Side-chain swaps in a minibinder for HsaB

The target is HsaB, the reductase subunit of a bacterial flavin-dependent monooxygenase: MMSRVEPMTETPEIPEGMNPNAAETWPSAELIESFLGDSRYDLHLGPGNDVTVAADDPEALAAARRFRDVLSQFGSGVTVVTTMSGGEPVGMTCQSFSSVSLDPPLVLFVPAKSSRAWPLIQRAGRFCVNVLGGDQAELSNQMASRGADKFAGVDWEASPHTGSPVLAGTLAHIDCAIHAVHEAGDHYVVIGRALDLQVGDEPGDPLLFFRGQYRTTATD

The starting binder is a helical minibinder of 94 residues: GLEEMREQFKEILREAVEKGVLKEEEREDLLLALGYYAIFVLHQNKELTPEVIEKMRRHFRYILREYGIEDPEDIERIVNELVEAVEEERRAQQ

Predicted complex (target, then binder):
Amino acid sequence: MMSRVEPMTETPEIPEGMNPNAAETWPSAELIESFLGDSRYDLHLGPGNDVTVAADDPEALAAARRFRDVLSQFGSGVTVVTTMSGGEPVGMTCQSFSSVSLDPPLVLFVPAKSSRAWPLIQRAGRFCVNVLGGDQAELSNQMASRGADKFAGVDWEASPHTGSPVLAGTLAHIDCAIHAVHEAGDHYVVIGRALDLQVGDEPGDPLLFFRGQYRTTATD
Amino acid sequence: GLEEMREQFKEILREAVEKGVLKEEEREDLLLALGYYAIFVLHQNKELTPEVIEKMRRHFRYILREYGIEDPEDIERIVNELVEAVEEERRAQQ
């Protein structure tokens, strides 16, 4: 972990990207909070969302299936994006993750518009990307499932910079402020400004997702 | 304000649960997804042109289907009510 010193009673210094109002292209955390109010809500993280078209259009349905089939040939790592929102840990499994830029250091993830977690992450303005190891498929499923106990039995520590959950056993984590949010069809593209990056002490093999199944790498 | 739109969205979804169209355990999550998107649309667009409204309708339909609402008549009824609530909020802002 970093050797950076944090104030005992204050949040870490936050780069420009932590302020979701820096660009006027997406709603502020204050607007989201105004809509959410003080109502309690039950956080449910479902599996990834399929591209959806009108059910009564066979050609559109076939095109969507072909799109998914072709894209499934692109193997990916698996991440869990986490934050603290309203005093509670929030997490979502996410396969649509990528690096974006070195200077400034930017990454992205792509939550569906149906996502239950994304509005809460937006409210927080910050998140941590946890890169899963090959033995963490069950954690992936847990964070993708519906249920009130997403974090039951999950070991995590607050990240030094944003306070977001860093999940135990992950290969790496990337602590981020929201830099930008863009609409992209039935998804949002969320750009994160990396505030801190760490590789785990003994990183193992990656958790991969390929053709709808979890995989990992072969032993050398 | 946004509080009034929230209450309209909540009433729309409450009725969907009462009619057996929406599962009770999904009501709050659906509210969050629809509400966030509606706020995003209002923030990103100064005017609700016909093109913006049609896009909003498509994506409301998408979100509803993801929550298991598949009957086209139920979908269109709920979408119409959601769009009307969003249009009322825009008018109140002007």
């Amino acid at each position: 972990m970093m050797s950076r010193v944090e104030p005992m009673t204050e949040t870490p210094e936050i780069p420009e990207g932590m302020n979701p109002n820096a660009a006027e292209t997406w709603p502020s955390a204050e607007l989201i909070e105004s809509f959410l109010g003080d109502s309690r809500y039950d956080l449910h993280l479902g599996p990834g969302n399929d591209v959806t078209v009108a059910a009564d259009d066979p050609e559109a349905l076939a095109a969507a299936r072909r799109f998914r089939d072709v894209l499934s040939q692109f193997g990916s790592g698996v991440t869990v994006v986490t934050t603290m929102s309203g005093g509670e840990p929030v997490g979502m499994t996410c396969q649509s993750f990528s690096s974006v830029s070195l200077d400034p250091p930017l990454v992205l993830f792509v939550p569906a518009k149906s996502s239950r977690a994304w509005p809460l992450i937006q409210r927080a303005g910050r998140f941590c990307v946890n890169v899963l190891g090959g033995d963490q498929a069950e954690l992936s499923n847990q964070m993708a499932s519906r249920g009130a106990d997403k974090f039951a039995g999950v070991d995590w520590e607050a990240s030094p910079h944003t306070g977001s959950p860093v999940l135990a056993g992950t290969l790496a984590h990337i602590d981020c402020a929201i830099h930008a949010v863009h609409e992209a069809g039935d998804h949002y593209v969320v750009i994160g400004r990396a505030l801190d990056l760490q590789v785990g002490d003994e990183p193992g093999d990656p958790l991969l997702f390929f053709r709808g199944q979890y995989r990992t790498t072969a032993t050398d | 304000g946004l509080e009034e739109m929230r209450e309209q969205f909540k009433e729309i979804l409450r009725e969907a649960v009462e009619k057996g169209v929406l599962k009770e355990e999904e009501r709050e999550d659906l509210l969050l997804a629809l509400g966030y998107y509606a706020i995003f649309v209002l923030h990103q667009n100064k005017e609700l042109t016909p093109e913006v409204i049609e896009k909003m309708r498509r994506h409301f339909r998408y979100i509803l289907r993801e929550y298991g609402i598949e009957d086209p008549e139920d979908i269109e009824r709920i979408v119409n009510e959601l769009v009307e609530a969003v249009e009322e909020e825009r008018r109140a802002q002007q």

The site includes helical target residues (L31, I32, F35, and R116 to Q122), strand residues (V181, E183, Y188) and loop residues (P27, N49, K113, S114, D186). Nothing here is measured: all structures and effects on binding are computed. Each variant makes one swap in the running best, initially the starting binder.

1. Q: With E3G, is the binder predicted to become less sticky toward the target? A: No, it is about equally sticky. E3, in the binder's first helix, only grazes target S34, and glycine makes no lasting contact. There seems to be little to lose here. The starting binder remains the running best.

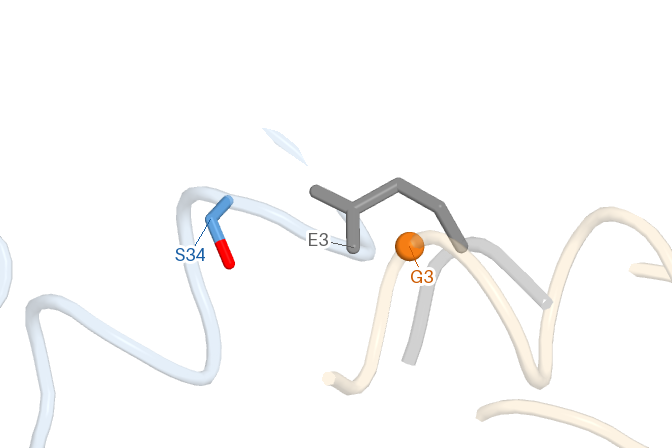
E3G beside target S34, with the old side chain gray, the new one orange and target residues blue. Here and below, any dashes link polar atoms that lie close in one sampled model; the text counts only contacts that most of the models share.

2. Q: Does I63A bring stronger predicted binding than the running best has? A: No, binding weakens. I63, in the binder's third helix, rests against target K113 and S114. With alanine, the binder cannot be placed reliably on the target. A methyl group is probably too small to support this loop, and isoleucine stays.

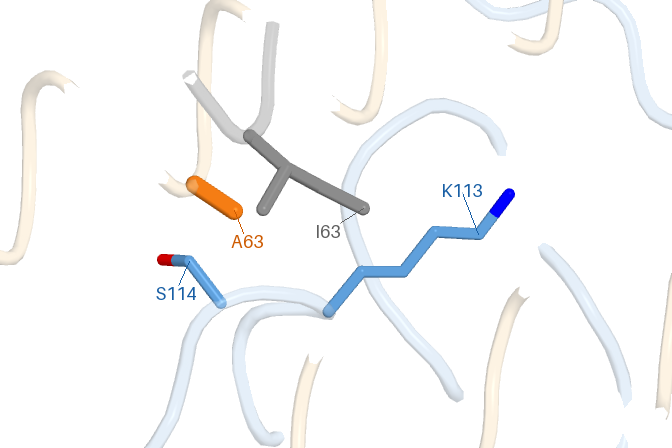
I63A with target K113 and S114.

3. Q: If H59D goes into the binder, is the modelled complex more or less stable? A: Much more stable. H59, in the third helix, touches target K113 and G185, hydrogen bonding to the lysine and to the glycine's backbone. Aspartate gives up G185 but forms a salt bridge with K113. That charge pairing apparently outweighs having the negative target E183 nearby. H59D is carried forward.

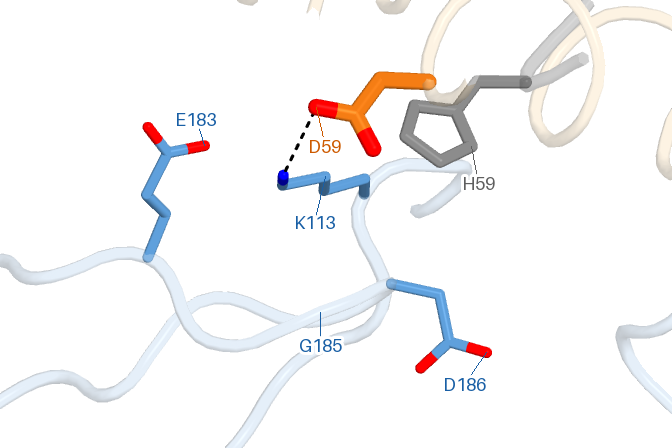
H59D among target K113, E183, G185 and D186.

4. Q: Does the Y62I variant gain or lose predicted affinity? A: It loses a great deal. Y62, in the third helix, lies against target K113 and D186. Isoleucine keeps only D186, and the binder shifts on the target. The long, flat ring likely spans these loops as a short, branched side chain cannot. Tyrosine stays.

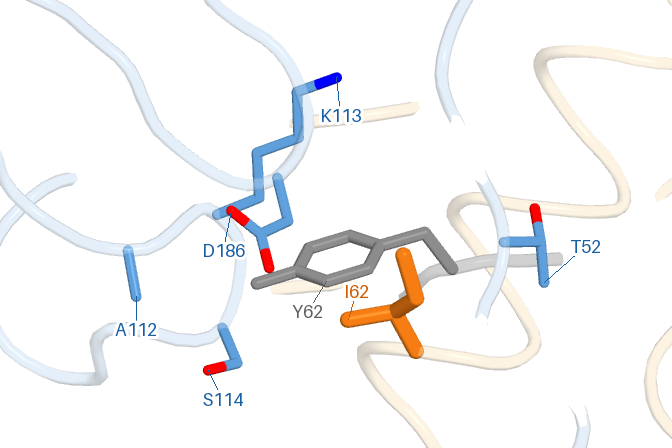
Y62I with target T52, A112, K113, S114 and D186.

5. Q: Does E66Q improve predicted recognition of the target? A: Yes, recognition improves. E66, in the third helix, touches and hydrogen bonds to target N49 and S114, whereas glutamine simply leans on S114. Elsewhere, binder Y67 reaches target R146 and binder Y62 leaves target K113. These contacts do not readily explain the gain, though a neutral amide may be easier to shield from water than a charge. E66Q joins H59D in the running best.

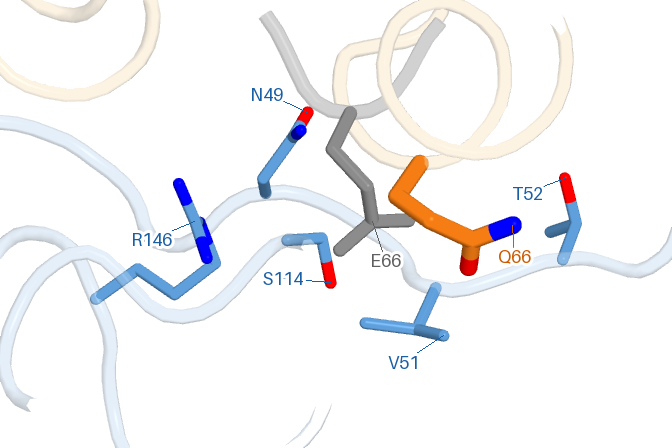
E66Q with target N49, V51, T52, S114 and R146.

6. Q: With E28L, does the modelled binder become less sticky toward the target? A: Yes, less sticky. E28, in the second helix, only brushes target D42 and H44, while leucine settles against target S39 and Y41. Binder R6 moves its backbone hydrogen bond from target F35 to S34, and binder Y67 leaves target R146. The new packing may not repay these disturbances, and the swap is dropped.

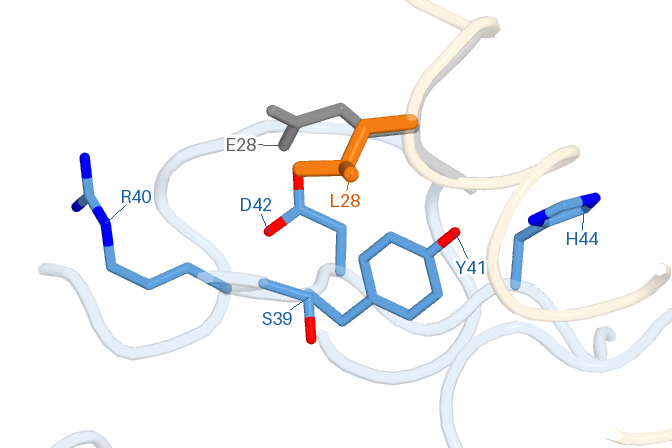
E28L beside target S39, R40, Y41, D42 and H44.

7. Q: Is K55E expected to bind more strongly than the running best? A: No, binding weakens sharply. K55, in the third helix, forms a salt bridge with target E183, although it also sits near the positive target K113. Glutamate turns that bridge into a meeting of like charges. With binder D59 already close to E183, the patch probably becomes too negative. Lysine stays.

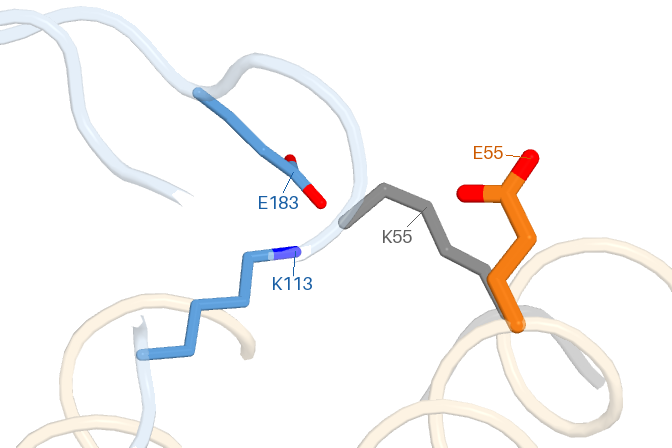
K55E with target K113 and E183.

8. Q: With Y36W in the binder, is the predicted complex more or less stable? A: Far less stable. Y36, in the second helix, nestles among target I32, W118, P119, Q122 and Y188 and hydrogen bonds to W118. Tryptophan keeps those neighbours and adds target P27, but the hydrogen bond disappears and the binder moves. The larger ring seems to fit only by displacing the binder, and it is not kept.

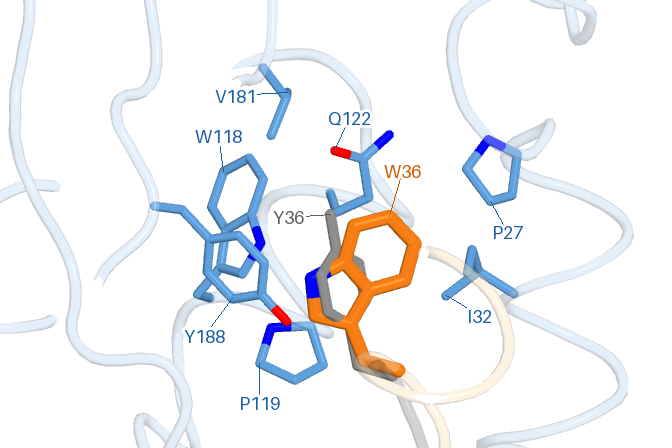
Y36W among target P27, I32, W118, P119, Q122, V181 and Y188.

9. Q: Does the Y67L variant gain or lose computed affinity? A: It loses affinity. Y67, in the third helix, lies against target S114 and R146, hydrogen bonding to the serine's backbone and to the arginine. Leucine hardly reaches either, presumably because it is shorter and lacks a hydroxyl. Binder R65 picks up target A54, which apparently does not compensate. Tyrosine stays.

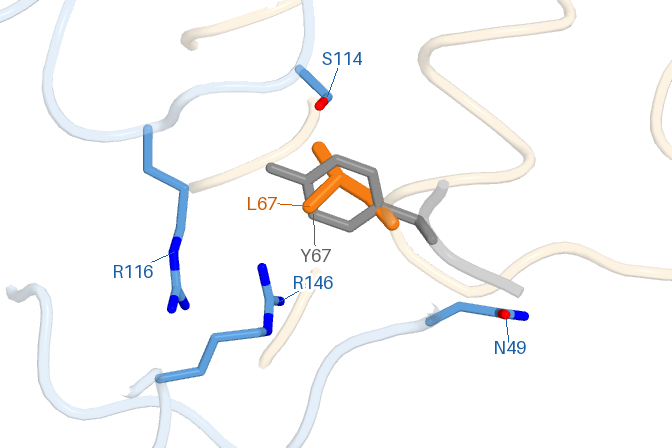
Y67L with target N49, S114, R116 and R146.

10. Q: Does E26R give better recognition of the target in the model? A: No, recognition is essentially unaffected. In the running best, E26 of the second helix rests on target N49, while arginine only skims target D50 and R146. Binder Y62 regains target K113 as binder Y67 loses target R146. Tolerance of a charge reversal suggests that this position contributes little. The running best is unchanged.

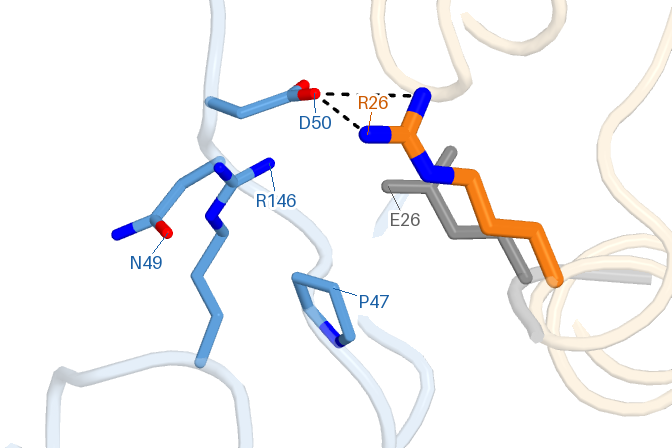
E26R near target P47, N49, D50 and R146.

11. Q: Is Y37E predicted to make the binder less sticky? A: Yes, far less sticky. Y37, in the second helix, presses against target K113. Glutamate keeps that contact and adds a salt bridge to it, plus a hydrogen bond to target Y188, so the contacts alone do not explain the loss. Perhaps the ring's broad surface matters more, or another acid is unwelcome where binder D59 already pairs with the lysine. Tyrosine stays.

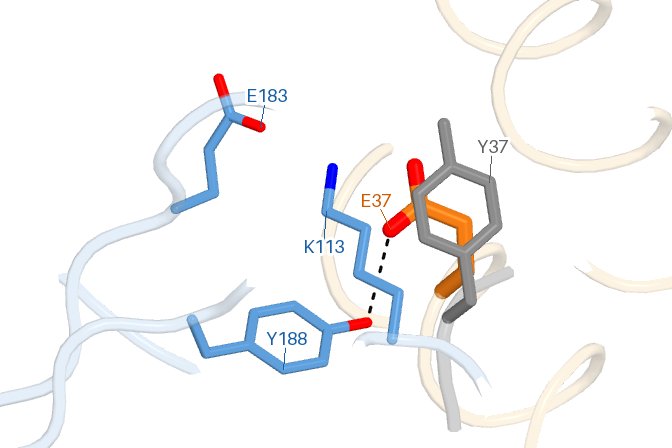
Y37E with target K113, E183 and Y188.

12. Q: Does Y36L strengthen modelled binding relative to the running best? A: No, binding weakens greatly. Leucine still touches target W118, P119 and Q122, but loses tyrosine's contacts with target I32 and Y188 and its hydrogen bond to W118. Binder F40 also leaves target P27, and binder A33 and I63 leave target S114. Taken with Y36W, this suggests that the pocket suits tyrosine's size and hydroxyl, so Y36 stays.

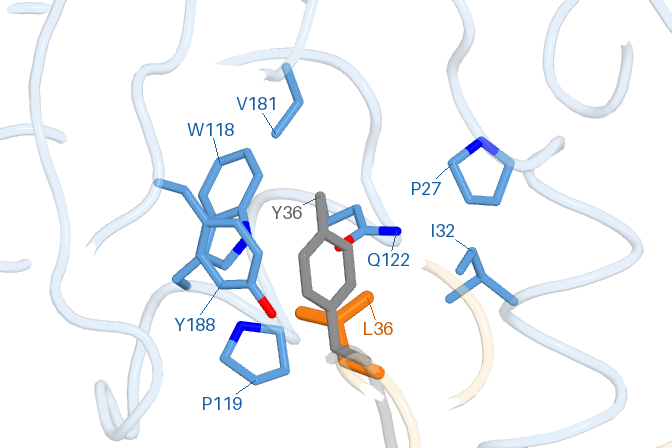
Y36L among target P27, I32, W118, P119, Q122, V181 and Y188.

13. Q: If E25M goes into the binder, is the complex expected to be more or less stable? A: Much less stable. E25, in the second helix, makes only glancing contact with target H44, G46 and P47, yet with methionine no dependable bound arrangement emerges. Such light contacts do not account for so large a loss. Glutamate stays.

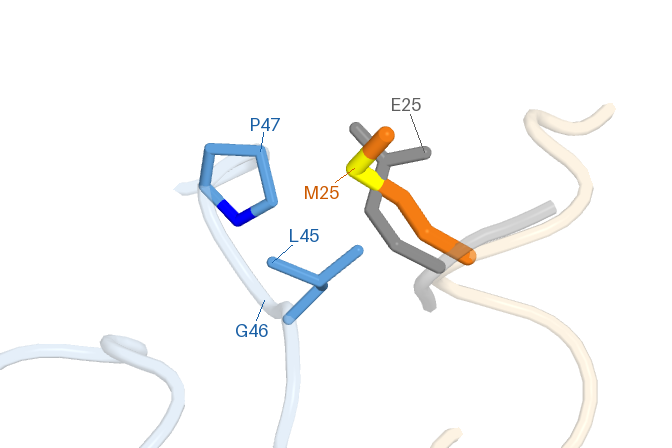
E25M beside target L45, G46 and P47.

14. Q: Now that H59D and E66Q are in place, does I63A gain or lose predicted affinity? A: It loses heavily. Binder I63 still rests on target K113 and S114, and alanine again leaves the binder without a reliable placement. The nearby swaps do not appear to replace its nonpolar bulk, and isoleucine stays.

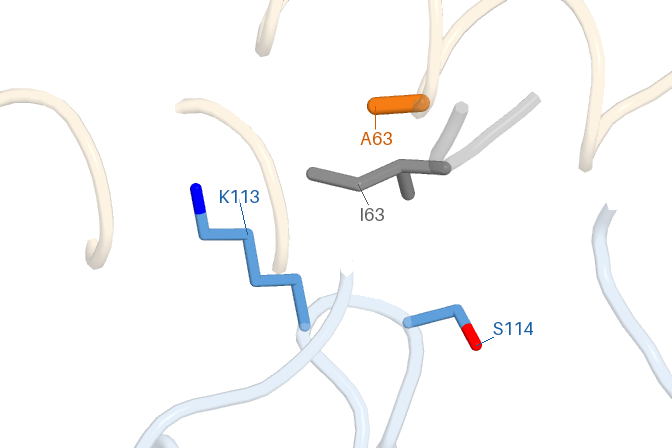
I63A with target K113 and S114.

15. Q: Is A33V predicted to improve recognition of the target? A: Yes, recognition improves. A33, in the second helix, touches target S114, and valine extends that contact to target R116. Binder Y62 regains target K113, while binder I63 loses target S114. The added methyl groups plausibly fill spare room beside the arginine's hydrocarbon stem. A33V is carried forward.

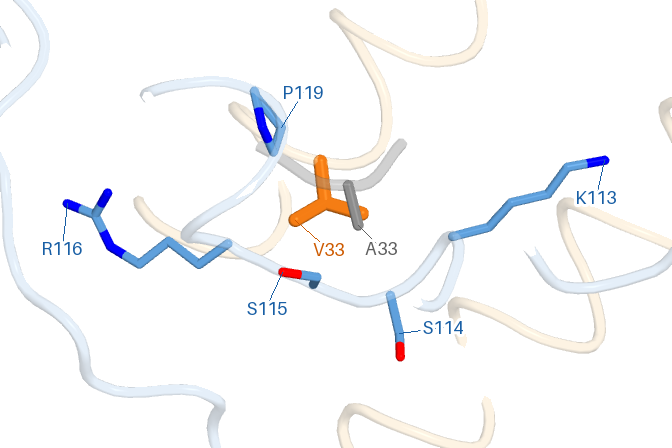
A33V with target K113, S114, S115, R116 and P119.

16. Q: With Q66R, is the binder expected to become less sticky? A: Yes, less sticky. Binder Q66 leans on target S114 and now has a backbone hydrogen bond with target N49. Arginine keeps S114 but hydrogen bonds to target T52 instead, while binder R65 meets target A54. As glutamine also outdoes glutamate, this spot may prefer an uncharged side chain. Glutamine stays.

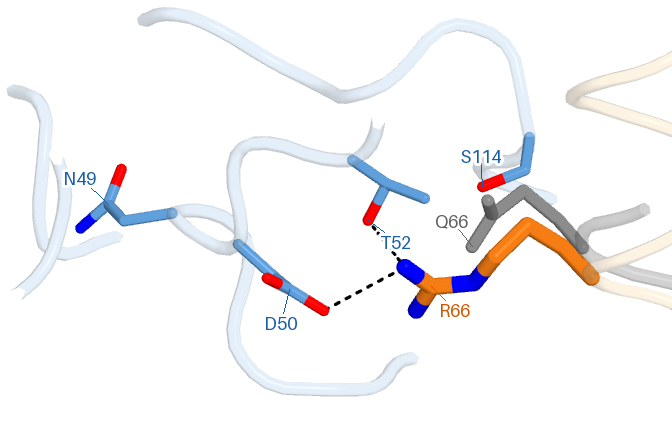
Q66R with target N49, D50, T52 and S114.

The best design overall carries A33V, H59D and E66Q, and is predicted to bind far better than the starting binder, with a confidently modelled interface: GLEEMREQFKEILREAVEKGVLKEEEREDLLLVLGYYAIFVLHQNKELTPEVIEKMRRDFRYILRQYGIEDPEDIERIVNELVEAVEEERRAQQ

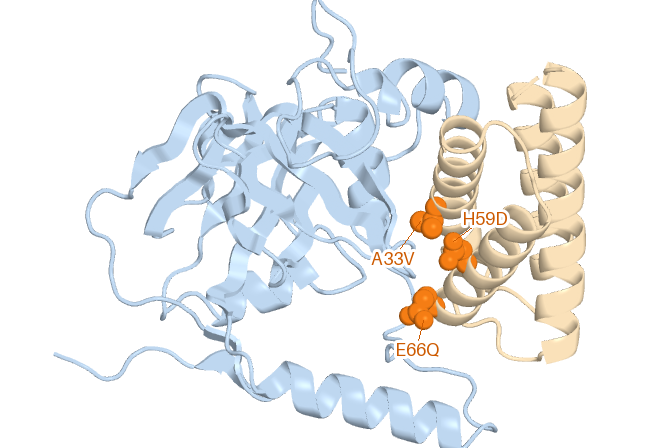
The final complex, with the target pale blue, the binder pale orange and side chains that differ from the start as orange spheres.

What does this target want from a binder? The predictions favor tyrosine at binder position 36, in the pocket around target W118, and a modest nonpolar side chain such as valine at 33, against target S114 and R116. Around target K113 and S114, they favor binder tyrosines at 37, 62 and 67, isoleucine's bulk at 63 and neutral glutamine at 66. They also favor matched charges, with binder D59 facing target K113 and binder K55 facing target E183.

Other modelled contacts go untested. Binder L2, M5, R6 and I39 cover the patch formed by target L31 and F35, binder F40 lies on target P27, V181 and Y188, and binder D29 pairs with target R116.

Binder positions 3 and 26 tolerate the swaps tried. The predictions argue against resizing Y36, trimming Y62, I63 or Y67, putting an acid at 37 or 55 or a charge at 66, and making the peripheral E25 or E28 greasy. An extra contact, even a salt bridge, is favored only when it is worth more than what the swap gives up.